A lone phenylalanine, flanked by methionines and leucines, is the only aromatic residue in a largely helical, glutamine-rich site on YlbF, a cell fate regulator from Halanaerobacter jeridensis. The binder designed against it is a nanobody, numbered here sequentially along its chain.

Target sequence: MSLEAKAENLADAIANSSEFEELKDAEAKLEENEEAQSIMQKFQSKQQQVQMMQQTGQEIDEDVKEELQSLRSEMQDNDVISELMSKQQEFNKIMEEVNNVLSTAIQGEEEDCGHDHGGCAGGCC

Starting nanobody: EVQLVESGGGVVQPGGSLRLSCVASRIEFPPLTMAWYRQTPGNQRDWLATISLFGLTSYADSVKGRFTVSRDNAKNTVYLQMNSLRPEDTALYYCRDEILDYWGQGTLVTVSS

Predicted structure:
């Protein structure tokens, strides 16, 4: 079996996992829920303000911090968003396991890519 | 209260790479907005990169293209991948929860030539 065929088998296993299916279901529920979409859009907009403040060297305003804390509470109280976050975390756990297997097989945790451990341990360039 | 611990610092040659980690503990909800800063003696901490809860990233011009921030919410960990390191990147590196205003203790990066 070719390397490409084995990679397709891995992709199929990921795509057929319950964790991926549940994540996709949670995303679909978000797309159908106007309240959840509104909360997510406000959070995204406020995060973009943080980005602008930091890139211009500004400190983040206390009002912006308070709004983000309020949005955090709204996200925690919204069942659709809370479910999405939970399913995302479970899927990320599966993907981290896959990445660890690949990284260990290719790079080894004790071995440098010609440097003193810095650039090649897990997540290597 | 949130507790942040950085790790992964060390000594590296110019052109080298390092990956820093920041583990958040004593939390009930993943941090909303996490950032990396660095500080040289006698100076203020300089902002480097920010990552939001859902992965929106931003970078200071000085590190754009060389540094990449990422996060693993299952481990409550934020990473900073630093590539093409230069002597001027030598600093104490901190992670920060931008919303709750908590800082880690820092991890030292030395780029020696």
């Amino acid at each position: 079996m070719s390397l490409e065929a084995k990679a397709e088998n891995l992709a199929d296993a990921i795509a057929n996992s319950s964790e991926f299916e549940e994540l996709k279901d949670a995303e679909a529920k978000l797309e159908e829920n106007e309240e959840a979409q509104s909360i997510m859009q406000k959070f995204q907009s406020k995060q973009q303000q943080v980005q602008m403040m930091q890139q211009t060297g500004q400190e983040i305003d206390e009002d912006v911090k308070e709004e983000l804390q309020s949005l955090r509470s709204e996200m925690q109280d919204n069942d659709v968003i809370s479910e999405l976050m939970s399913k995302q975390q479970e899927f990320n756990k599966i993907m981290e396991e896959v990445n660890n297997v690949l990284s260990t097989a290719i790079q080894g945790e004790e071995e440098d890519c010609g440097h003193d451990h810095g650039g090649c341990a897990g997540g290597c360039c | 209260e949130v507790q942040l611990v950085e790790s992964g610092g060390g000594v590296v040659q110019p052109g080298g790479s390092l990956r820093l980690s920041c583990v958040a503990s004593r939390i009930e909800f993943p941090p909303l907005t996490m950032a990396w800063y660095r500080q040289t003696p006698g100076n203020q901490r300089d902002w480097l990169a920010t990552i939001s809860l859902f992965g929106l990233t931003s970078y200071a011009d000085s590190v754009k293209g060389r540094f990449t921030v990422s996060r693993d919410n299952a481990k409550n960990t934020v990473y900073l991948q630093m590539n093409s390191l230069r002597p001027e990147d030598t600093a104490l590196y901190y992670c920060r929860d931008e919303i709750l205003d908590y800082w880690g203790q820092g991890t030292l990066v030395t780029v020696s030539s």

All structures and changes in binding described here are computed by a model that judges predicted interfaces, and none is measured.

The first mutant combines F29T in CDR1 with F54W in CDR2. F29 rests against the target's R72, Q76 and M85, and F54 against its M40, F43 and M85. The mutant scores below the starting design. It has no reliable pose, so lost surface at 29 and added bulk at 54 both remain possible causes.

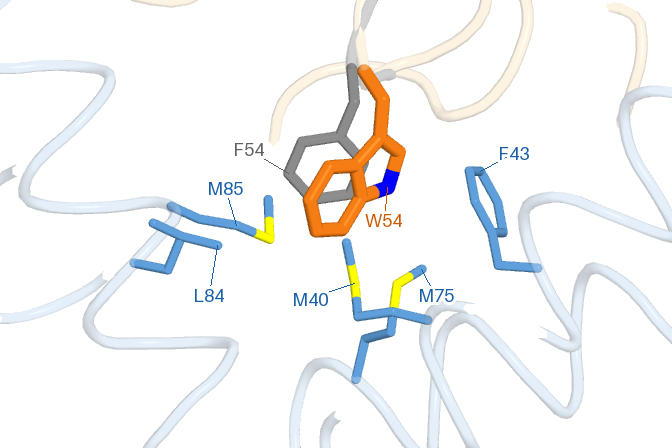
F54W laid onto the earlier pose near target M40, F43 and M85, with the old side chain gray, the new one orange and target residues blue. The close-ups each come from a single predicted structure, whose polar contacts are dashed; the text goes by what most predictions agree on, which may be fewer bonds.

T50L and Y59P alter CDR2, where T50 hydrogen-bonds to the target's Q54 and the Y59 backbone to its Q55. The modelled interaction is essentially unchanged, and the starting sequence remains the working design. Leucine lies against target Q51 and Q54, while proline makes no lasting contact. The new packing may offset the lost hydrogen bonds.

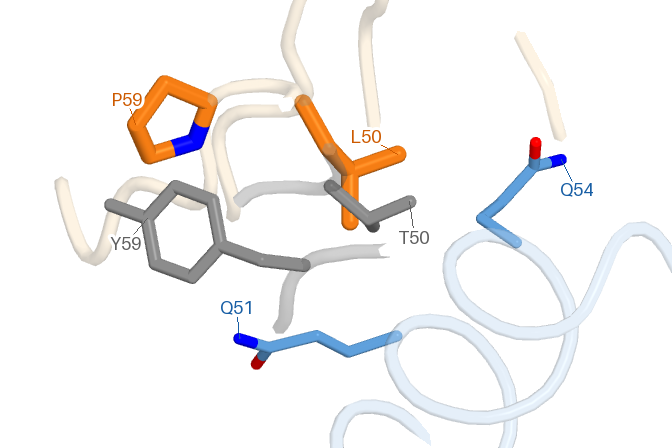
T50L and Y59P with target Q51 and Q54.

L32F enlarges a CDR1 residue lodged among the target's F43, L68 and R72. This mutant underperforms in silico. No dependable pose emerges, but a rigid ring plausibly overfills a space that accommodates leucine.

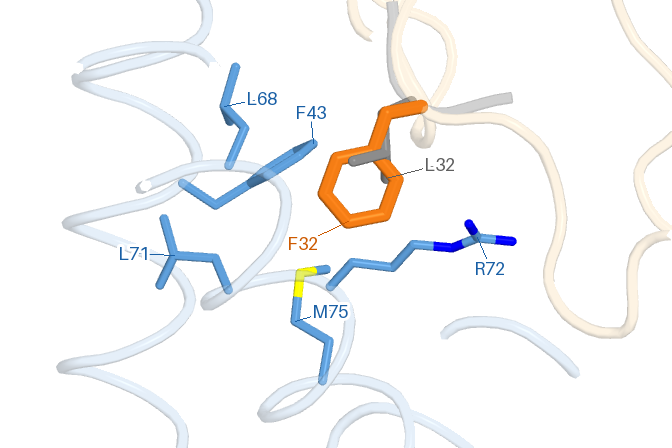
L32F among target F43, L68 and R72.

L53I and S58N in CDR2 come with I99V in CDR3. L53 touches the target's F43, M75 and M85, S58 its Q51, and I99 its L68 and Q69. The modelled interaction gets stronger, and all three edits enter the working design. The new residues keep those partners except M75, which meets the binder's L32 as the pose shifts. The surfaces may fit better, though no edit can be credited alone.

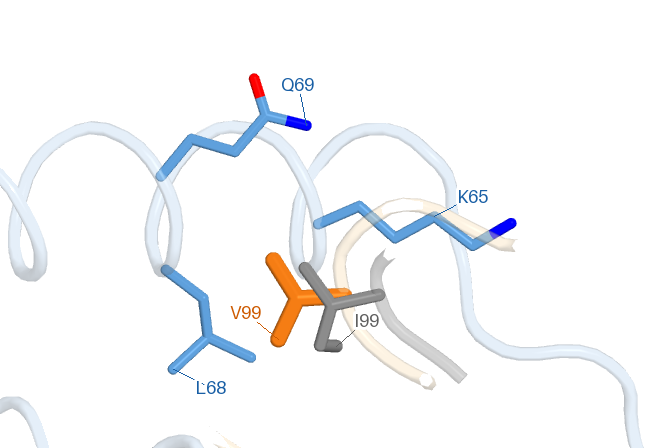
I99V beside target L68 and Q69.

The next mutant pairs F29H with L100F in CDR3. F29 now lies against the target's R72, M75, Q76 and M85, with a backbone hydrogen bond to R72, and L100 touches its Q69. The pair scores far below the working design. In a shifted pose, histidine hydrogen-bonds to target S73 but leaves both methionines, while F100 meets K65 and Q69. Lost nonpolar contact is a likely cost, although the ring at 100 may share the blame.

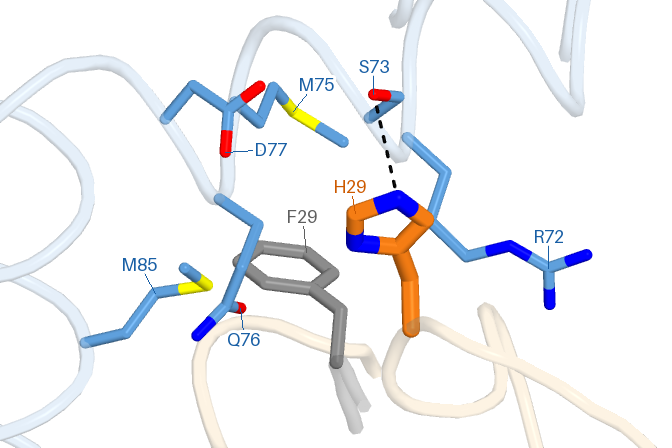
F29H near target R72, S73, Q76 and M85.

F29W and L100I change the same two residues, with the same original contacts, and A35Q replaces an alanine that only grazes the target's Q54. The modelled interaction gets much weaker. Without a trustworthy pose, crowding by tryptophan is only one conjecture.

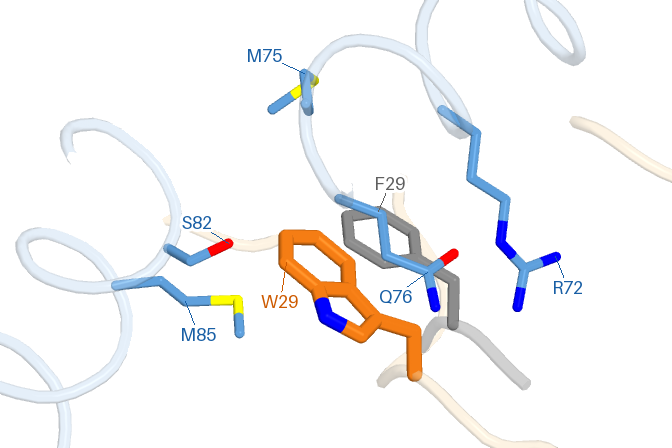
F29W near target R72, M75, Q76 and M85.

G55A adds a methyl group in CDR2, where glycine brushes the target's N92. The mutant underperforms in silico. Alanine hardly touches N92 either, and a hydrogen bond to target Q89 passes from the binder's R71 to its D72. These contacts explain little; the loop may need a backbone shape that glycine adopts more easily.

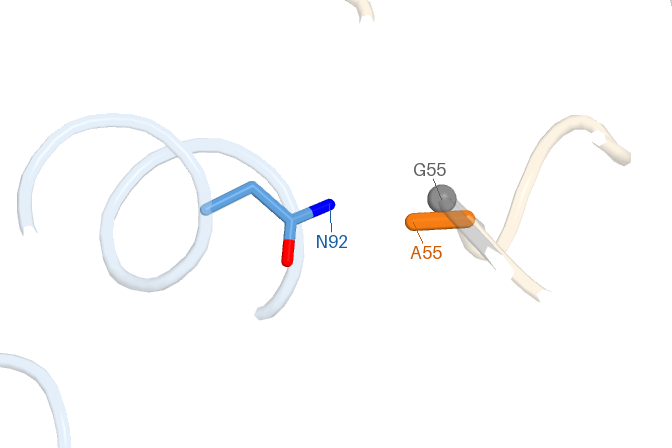
G55A beside target N92.

I53P replaces a residue resting on the target's F43 and M85, and D101E lengthens a CDR3 residue salt-bridged to its K65. Together they score far below the working design, with no reliable pose. Since glutamate preserves the charge, proline's restriction of the CDR2 backbone is the likelier cause, but it is not tested alone.

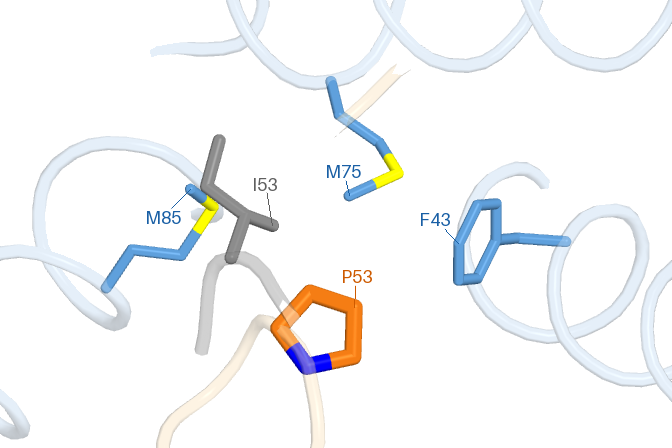
I53P near target F43, M75 and M85.

E28T removes a charge from a CDR1 position that skims the target's Q76. The mutant scores level with the working design and is not kept. The pose shifts, but threonine is just as peripheral, suggesting that this position contributes little.

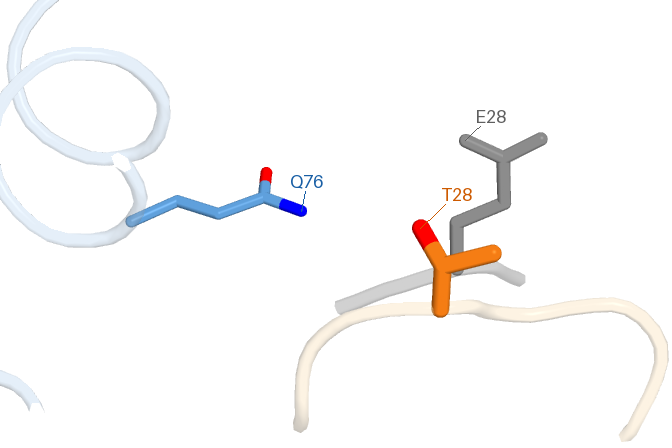
E28T beside target Q76.

L100D puts an acid in place of the leucine lying against the target's Q69. It outperforms the working design in silico and is carried forward. In an adjusted pose, aspartate hydrogen-bonds to Q69 and forms a salt bridge with target R72, while the binder's V99 backbone also bonds to Q69. Backbone hydrogen bonds from binder F29 and R71 are lost, but a carboxylate apparently suits this polar, positive patch well enough to outweigh them.

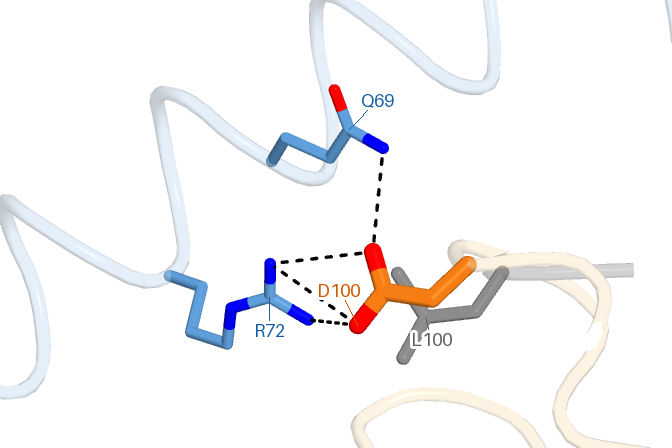
L100D with target Q69 and R72.

T33F in CDR1 and E98L in CDR3 replace two polar residues. T33 hydrogen-bonds to the target's Q47, while E98 bonds to its Q54 and touches I60. The modelled interaction gets stronger, and both edits join the working design. F33 spreads across target F43, Q47, V50 and L68, whereas L98 makes only glancing contacts. The binder's S52 takes over the bond to Q47, and its F54 gains contacts with Q88 and N92. Wider nonpolar coverage by F33 is the probable reason, though L98 may contribute.

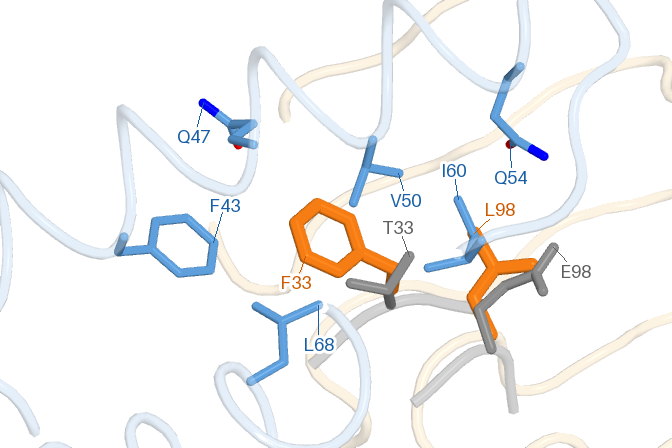
T33F and E98L near target F43, Q47, V50, Q54 and L68.

R96Q, V99W and D100T rework CDR3. R96 forms a salt bridge with the target's E59 but sits near the like charge of K65; V99 touches L68 and Q69; D100 engages Q69 and R72. This mutant scores below the working design. Q96 has no persistent partner, W99 extends to target R72, and T100 makes a backbone hydrogen bond with K65. The pose moves and binder L32 leaves target F43, so lost salt bridges and added bulk could both matter.

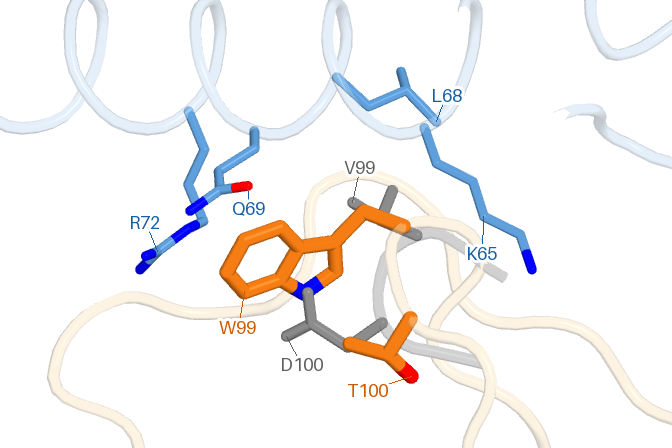
V99W and D100T near target K65, L68, Q69 and R72.

Another mutant carries A35R, F54W and V99D. A35 scarcely reaches the target's Q54, F54 covers its M40, F43, M75, L84, M85 and Q88 with a backbone bond to N92, and V99 rests on L68 and Q69. The mutant underperforms by a wide margin in silico. Arginine finds only marginal contacts, tryptophan loses M75 and N92, and aspartate pairs with R72 but leaves Q69. Charge beside the nonpolar L68 may be costly, as may either larger side chain.

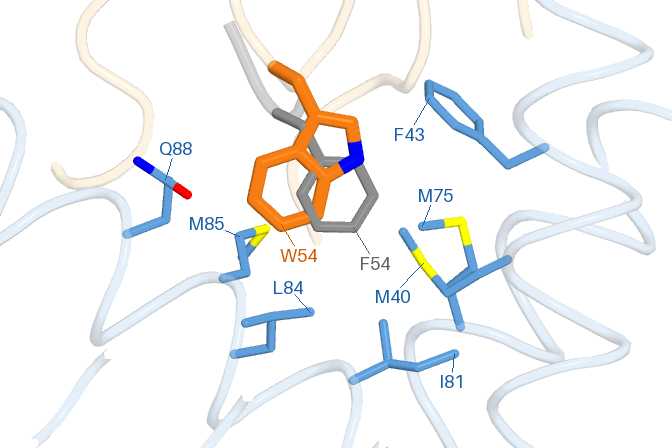
F54W among target M40, F43, M75, L84 and M85.

F29Y, T50H and D101S come next. F29 covers the target's R72, M75, Q76 and M85, T50 hydrogen-bonds to its Q54, and D101 pairs with its K65. The modelled interaction holds steady, and the edits are not retained. Tyrosine keeps all of those partners but M75, histidine lies against V50, Q51 and Q54, and serine hydrogen-bonds to K65. Each seems an adequate substitute, unless gains and losses cancel.

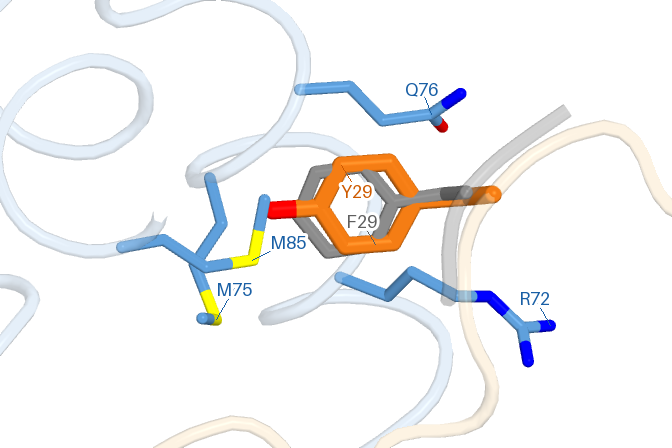
F29Y near target R72, M75, Q76 and M85.

R96S removes the arginine between the target's E59 and K65. The mutant performs on a par with the working design in silico and is set aside. Serine has no stable contact, so attraction to E59 and repulsion from K65 may have roughly balanced. This also suggests that the earlier loss with R96Q came from its companion edits.

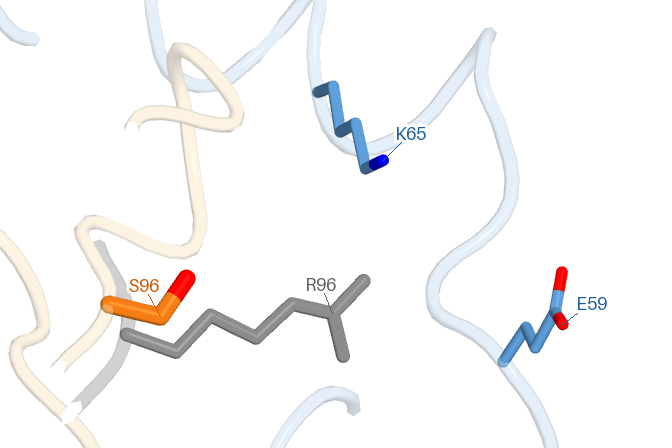
R96S near target E59 and K65.

F33Y adds a hydroxyl to the ring covering the target's F43, Q47, V50 and L68. The modelled interaction gets weaker. Tyrosine touches the same residues, so the contacts offer no explanation; the hydroxyl may be partly buried without a hydrogen-bonding partner.

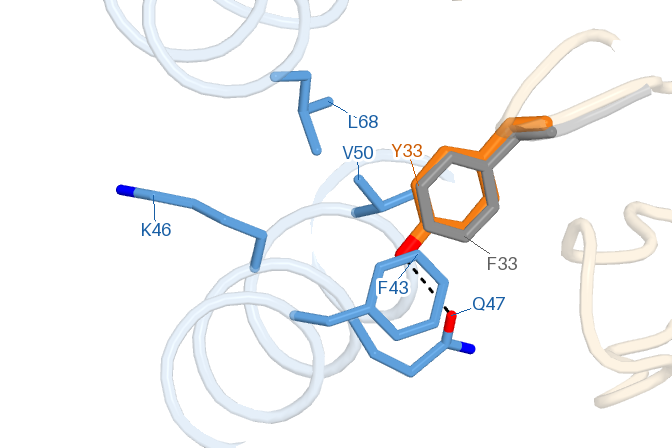
F33Y among target F43, Q47, V50 and L68.

The best design overall carries T33F, L53I, S58N, E98L, I99V and L100D. It scores far above the starting nanobody, and its interface is predicted with confidence.

Final nanobody: EVQLVESGGGVVQPGGSLRLSCVASRIEFPPLFMAWYRQTPGNQRDWLATISIFGLTNYADSVKGRFTVSRDNAKNTVYLQMNSLRPEDTALYYCRDLVDDYWGQGTLVTVSS

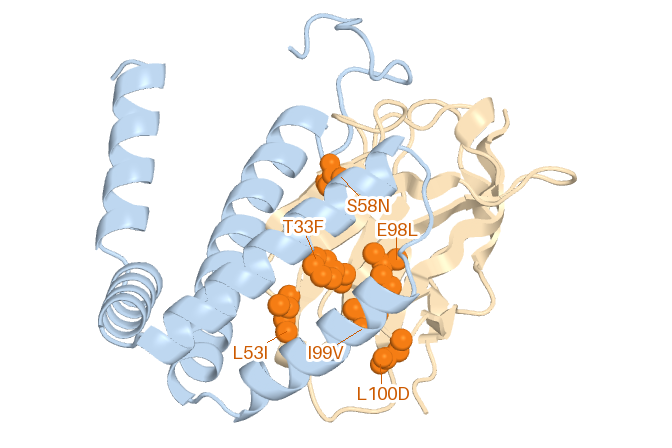
The final complex, with the target pale blue, the binder pale orange and side chains that differ from the start as orange spheres.

The predictions favor a closely fitted nonpolar center over the target's F43, L68, M75 and M85. The binder supplies it with phenylalanines at 29, 33 and 54 and aliphatic residues at 32 and 53, with a small valine at 99 beside L68. At the polar edge, they favor aspartate at 100, facing target Q69 and R72, while glycine is preferred to alanine at 55. Binder positions 28 and 96 tolerate the changes tried, as apparently do 50, 59 and 101, and tyrosine can stand in at 29.

The predictions argue most directly against a ring at 32 and a hydroxyl on the ring at 33. Tryptophan at 29, 54 or 99, histidine or threonine at 29, proline at 53, an acid at 99 and long side chains at 35 also appear only in poorer mutants, though always alongside other edits.